The target is the UPF0145 protein PM1668 of Pasteurella multocida: MLITTTPSIEGKQIIEYKEVVFGEVVAGSNFIRDFFAGITDIIGGRSGAYESKIARARKEALEELQQQAKRLGANAVVGVEVNYTSINGEGKSMFMIVASGTAVVVR

The starting binder is a nanobody, numbered sequentially rather than by an antibody scheme: QLQLVESGGGLVQAGGSMRLSCAASGSVPNEISGWHRQAPGKQRELVAAIFQDITEYDDSVKGRFTISRDNTKNTVYLQMNSLKVEDTAVYYCARVILDVLIDILYWGQGTQVTVSS

Folding the sequences together gives this model.
């Protein structure tokens, strides 16, 4: 399934708007330490692509969003956003990832 | 491209205090900020990090170090109190920008902190 952060897909026409779709994941404690434990680039500047527990949780949220879109009969999701929110409680720190977008049919 | 500039390092006596600063060339949403350090012959290790309202500290610095952020200046601080000789290292600031597809990591050039007895 095609997903994009833009409101449309260049070279394709939206022929139907279905619904807003979501994917939600809560990542467990130690996510900051886990992120940095996987990084080997110690020189300043951009290090390139890297997969952490945060990145895996983001993929999971996007997969859930795509599955909702498929159940609605969509073939694309436009206007995708990913939001990260910290959760503090009872000596634990966690974060919630919410992927959102509009399920559409494009041709 | 984001650029990070550390400042505030130098020489300090054991038991003393020092504040490190990390100014960024721009503001970005969804960022994790942190400080790492690397002592001679050791691997770089996380010291402190901040994301929104969450802070995390290495156990060796809890109660002595405080990470904070000034969003109006795009600057992250590390207040270091009750410094020990073991805190001697090059301190690096880091910013991680959380994106839709990949995360982007930026490092500063580092600033030396030397704690003498």
């Amino acid at each position: 399934m095609l997903i994009t952060t833009t409101p449309s897909i260049e070279g394709k026409q939206i022929i139907e708007y279905k619904e807003v779709v979501f994917g939600e994941v809560v990542a467990g404690s130690n996510f900051i330490r886990d992120f940095f434990a996987g990084i080997t680039d110690i020189i300043g500047g951009r290090s390139g692509a890297y997969e952490s527990k945060i990145a895996r949780a983001r993929k999971e949220a996007l997969e859930e969003l795509q599955q909702q879109a498929k159940r609605l009969g969509a073939n694309a999701v436009v206007g995708v956003e990913v939001n990260y929110t910290s959760i503090n409680g009872e000596g634990k720190s966690m974060f919630m990832i919410v992927a959102s977008g509009t399920a559409v049919v494009v041709r | 491209q984001l650029q990070l500039v550390e400042s505030g390092g130098g020489l300090v006596q054991a038991g003393g205090s020092m504040r490190l600063s990390c100014a960024a060339s721009g503001s970005v949403p969804n960022e994790i900020s942190g400080w790492h350090r690397q002592a001679p012959g050791k691997q770089r290790e996380l010291v402190a990090a901040i994301f929104q309202d969450i802070t995390e500290y290495d156990d060796s610095v809890k109660g002595r170090f405080t990470i904070s952020r000034d969003n109006t200046k795009n600057t992250v601080y590390l207040q270091m109190n009750s410094l020990k000789v073991e805190d001697t290292a090059v301190y690096y600031c880091a910013r991680v920008i959380l994106d839709v597809l990949i995360d982007i990591l930026y490092w500063g050039q580092g600033t030396q902190v030397t704690v003498s007895s």

The site combines helices, bearing the target's hydrophobic I32, F35, F36 and I39 and charged R33 and R58, with a strand bearing its V82, Y84 and S86. All structures and binding effects here are inferred by computation, not observed. Each step modifies the incumbent, the best design so far.

## Step 1: L101F and I104Y

In the binder's CDR3, L101 only grazes target R58, and I104 has no steady partner. Can you work out how L101F and I104Y together affect recognition of the target?

Predicted recognition improves, and both substitutions are carried forward. F101 lies against target I3 and L62, and Y104 against target G45 and R46. The phenyl ring plausibly reaches a hydrophobic patch that leucine misses, but neither substitution can be credited alone.

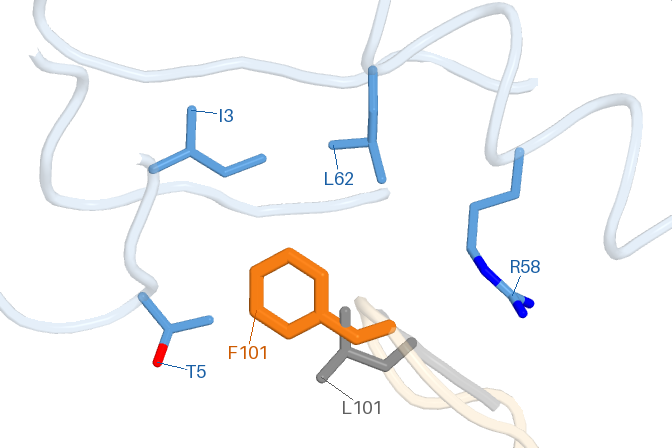
L101F, with the old side chain gray, the new one orange, and target I3, T5, R58 and L62 blue. Only one of the repeated predictions is pictured each time, with dashes for its possible hydrogen bonds; some don't hold up in repeat predictions, and the text doesn't count them.

## Step 2: D99G

D99, also in CDR3, hydrogen-bonds to target R58 through its backbone. How does D99G change affinity?

Computed affinity rises, making this the incumbent. Glycine keeps the bond, which needs no side chain, while binder Y104 loses its new contacts. The contacts do not explain the gain; shedding a negative charge may help.

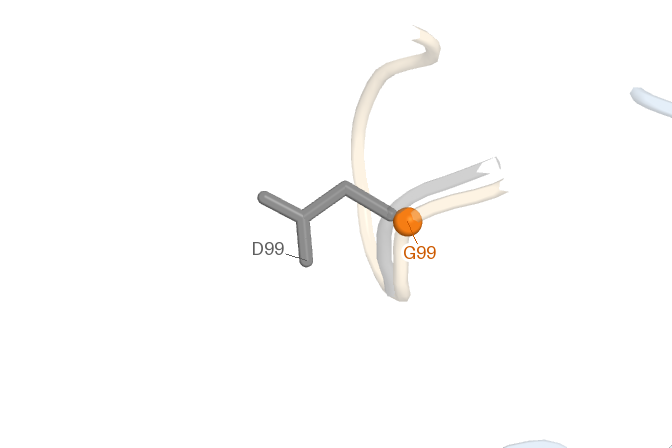
D99G, with no target residue near enough to draw.

## Step 3: F51L

In CDR2, F51 sits among target F31, I32, Y84 and F95. A basic question: what does F51L do to affinity?

It raises predicted affinity and joins the incumbent. Leucine keeps all those partners except F31. Nearby, binder I54 gains target S86 and M94, and binder E56 hydrogen-bonds to target S29. A smaller hydrophobic residue may let the loop settle closer.

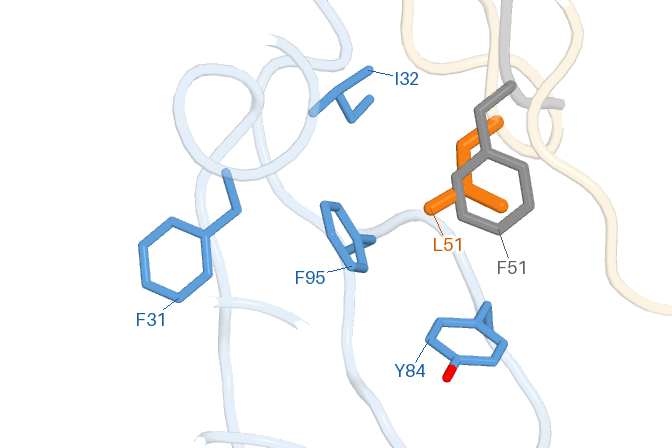
F51L beside target F31, I32, Y84 and F95.

## Step 4: L51M and V96L

Binder L51 touches target I32, Y84 and F95, while V96 in CDR3 rests on target F35 and F36. What would you expect L51M with V96L to do to recognition?

Modelled recognition suffers, so the incumbent stands. M51 adds target F31, L96 trades target F36 for Y50, and binder I54 loses target S29 and M94. Either longer side chain could be disturbing the fit.

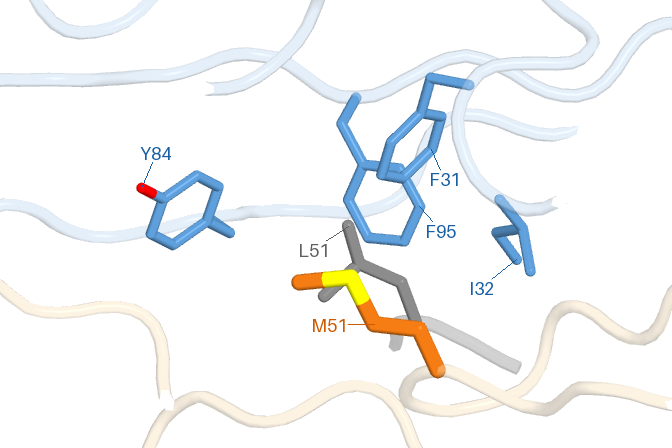
L51M among target F31, I32, Y84 and F95.

## Step 5: G99D

Binder G99 holds target R58 by a backbone hydrogen bond. How does G99D change affinity?

Predicted affinity falls, and glycine stays. The backbone bond survives and contacts even appear elsewhere, including binder V100 against target E81. This reversal agrees with step 2 and suggests that the carboxylate carries a cost, perhaps from approaching the target without forming a salt bridge.

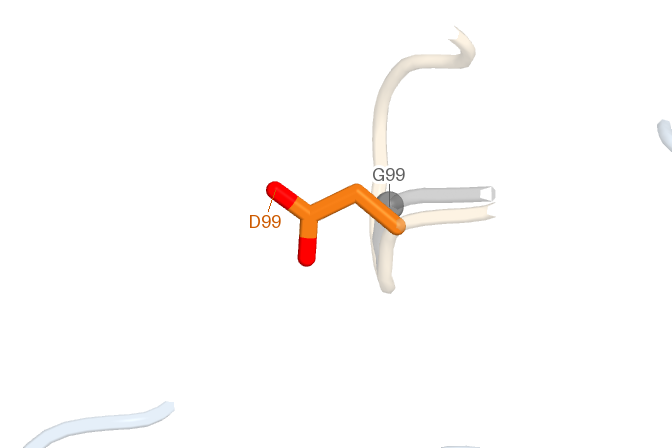
G99D, with no target residue within drawing distance.

## Step 6: L105W

L105, late in CDR3, leans on target I39. Put simply, what does L105W do to affinity?

It reduces computed affinity and is dropped. Tryptophan touches target F35 as well as I39, but binder E56 loses its hydrogen bond to target S29 and its salt bridge to target R33. The bulky ring may buy local contact at the expense of CDR2.

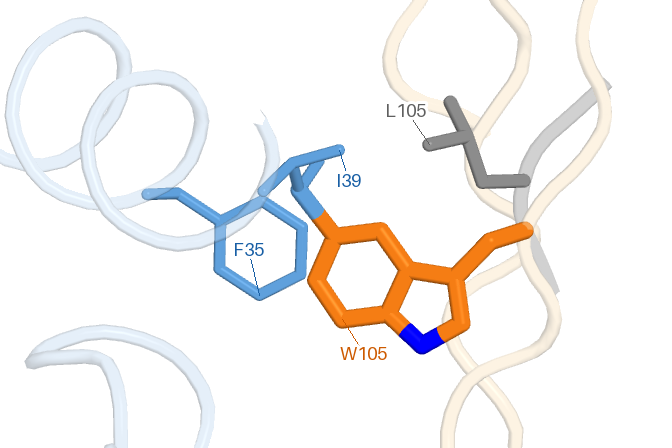
L105W against target F35 and I39.

## Step 7: I32V

The binder's own I32, in CDR1, contacts target F36. Can you tell how I32V affects recognition?

Recognition is predicted to suffer, so isoleucine remains. Valine still reaches F36, but binder N30 loses its hold on target V82 and Y84. The extra carbon of isoleucine may help position CDR1 against that strand.

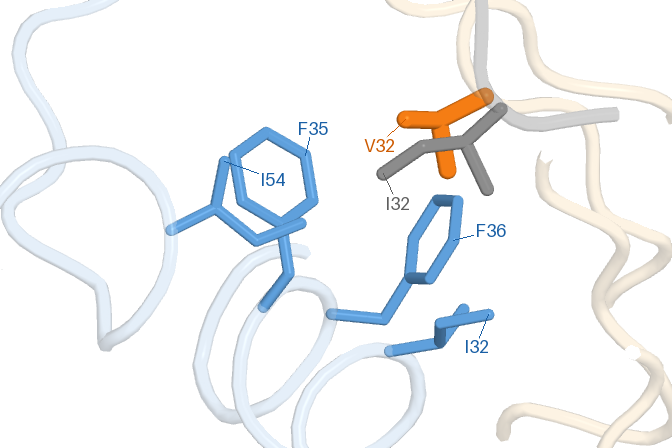
Binder I32V near target I32, F35, F36 and I54.

## Step 8: Y57W and L105M

Y57 in CDR2 makes a backbone hydrogen bond to target R33, and binder L105 touches target I39. How do Y57W and L105M change affinity?

They leave predicted affinity about the same, and neither is kept. W57 preserves the bond, while M105 spreads over target F35, F36 and I39. A backbone contact and a flexible methionine may both be easy to accommodate, though opposing effects could also cancel.

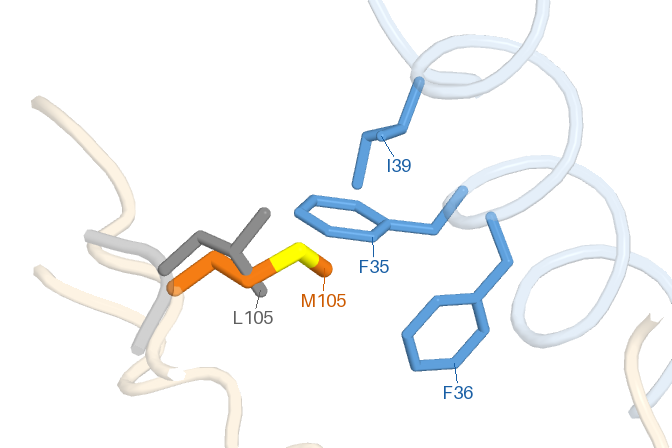
L105M alongside target F35, F36 and I39.

## Step 9: I54M

The binder's I54, in CDR2, nestles among target S29, I32, S86 and K92 through F95. Another plain question: what does I54M do to affinity?

It probably reduces it, though the prediction is uncertain, and the incumbent holds. Methionine keeps target S29 and S93 through F95 but loses I32, S86 and K92. Branched isoleucine seems to fill this pocket better.

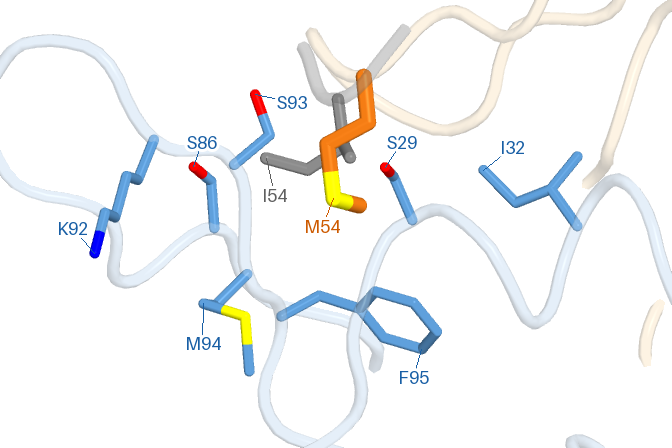
I54M amid target S29, I32, S86 and K92 through F95.

## Step 10: I54E

Binder I54 thus spans from target I32 on the helix to M94 and F95 on a strand. I wonder what you make of I54E: how does recognition respond?

Modelled recognition suffers greatly, and isoleucine stays. Glutamate hydrogen-bonds to target S86 and S93 and touches F95, but gives up I32 and M94, among others. The new bonds probably cannot repay the lost packing and the cost of partly burying a charge.

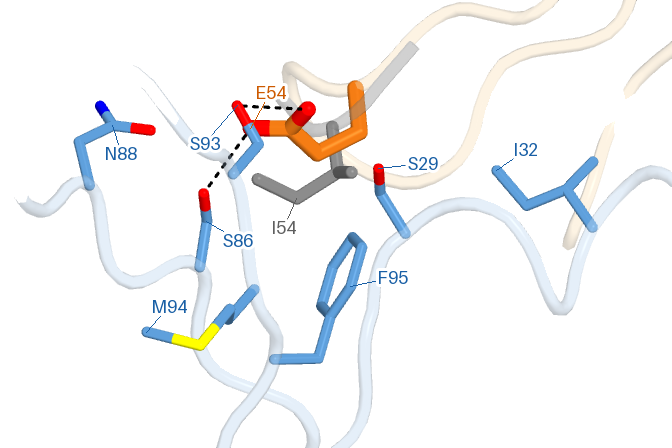
I54E with target S29, I32, S86, N88 and S93 through F95.

## Step 11: V96F

Binder V96 fits against target F35 and F36. How does V96F change affinity?

Computed affinity drops sharply, so valine is retained. F96 touches target F35 and I39 but not F36, and binder I54 loses target S29 and M94. The same losses accompany leucine in step 4, suggesting that extra bulk here unseats the binder.

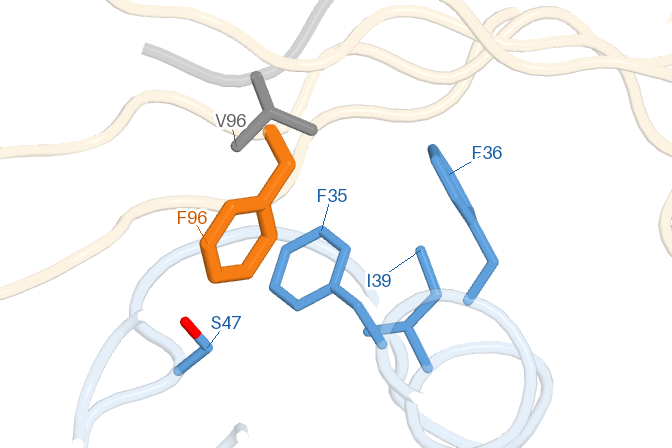
V96F beside target F35, F36, I39 and S47.

## Step 12: G99Q

Return to binder G99 and its backbone bond to target R58. Excuse the familiar question, but what does G99Q do to affinity?

It leaves predicted affinity essentially alone, and the incumbent is unchanged. The bond persists, while framework R44 of the binder gains target I39 and T40. Since neutral glutamine is tolerated, aspartate's drawback is more likely its charge than the mere presence of a side chain.

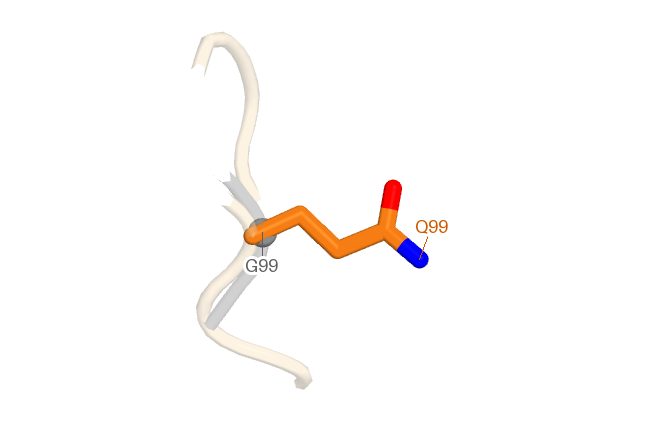
G99Q, with no target residue close enough to show.

## Step 13: L98Y

L98 in CDR3 lies against target Y84. Could you reason out the effect of L98Y on recognition?

Predicted recognition is far poorer, and leucine stays. Tyrosine touches target F35 as well as Y84, but the whole binder shifts: its N30 loses target V82 and Y84, and its L51 loses target I32. The ring is probably too large for the space between helix and strand.

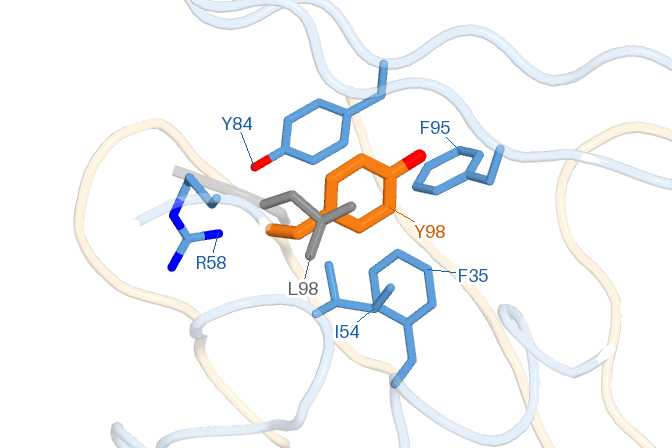
L98Y among target F35, I54, R58, Y84 and F95.

## Step 14: E56D

E56 in CDR2 hydrogen-bonds to target S29, touches target I32 and forms a salt bridge with target R33. How does E56D change affinity?

Computed affinity is about unchanged, so glutamate remains. The shorter aspartate loses S29 and I32 but keeps the salt bridge, and binder D53 gains a hydrogen bond to target N88. Charge may matter more than reach here.

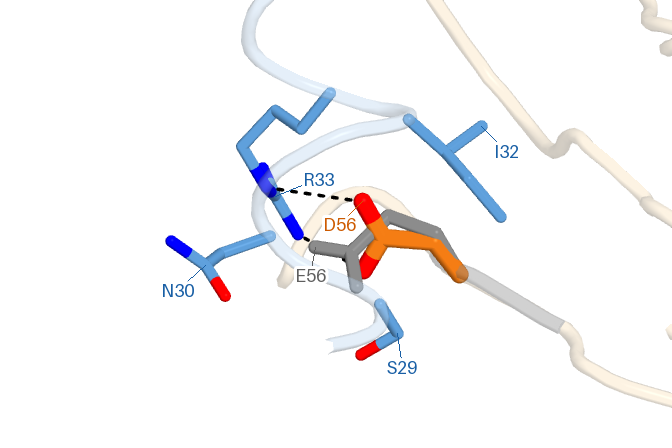
E56D near target S29, N30, I32 and R33.

## The design and its target

The best design carries F51L, D99G, L101F and I104Y: QLQLVESGGGLVQAGGSMRLSCAASGSVPNEISGWHRQAPGKQRELVAAILQDITEYDDSVKGRFTISRDNTKNTVYLQMNSLKVEDTAVYYCARVILGVFIDYLYWGQGTQVTVSS

It is predicted to bind far better than the starting nanobody, with moderate confidence in the modelled interface.

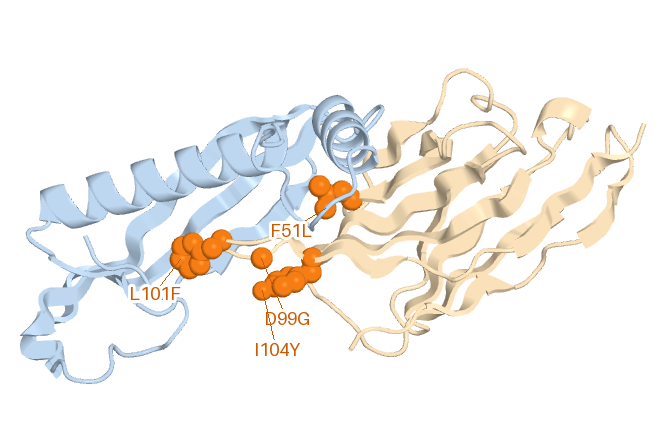
The whole final complex, with the target pale blue, the binder pale orange and the substituted side chains as orange spheres.

What, then, does this target want? In the binder's CDR2, the predictions favor branched hydrophobic residues: leucine at 51 against target Y84 and F95, and isoleucine at 54 between target I32 and M94. Either acid serves at 56, facing target R33. In CDR1, they prefer isoleucine to valine at 32, against target F36.

In CDR3, they favor compact valine at 96 on target F35 and F36, leucine at 98 on target Y84, an uncharged residue at 99, and leucine or perhaps methionine at 105 on target I39. Aromatics at 101 and 104 are supported only as a pair, and only F101 retains a contact. Binder V100 and D103 also engage target R58, though neither is varied.

The predictions argue against negative charge at binder positions 54 and 99, and against large rings at 96, 98 and 105, where new local contacts come with losses elsewhere in the interface.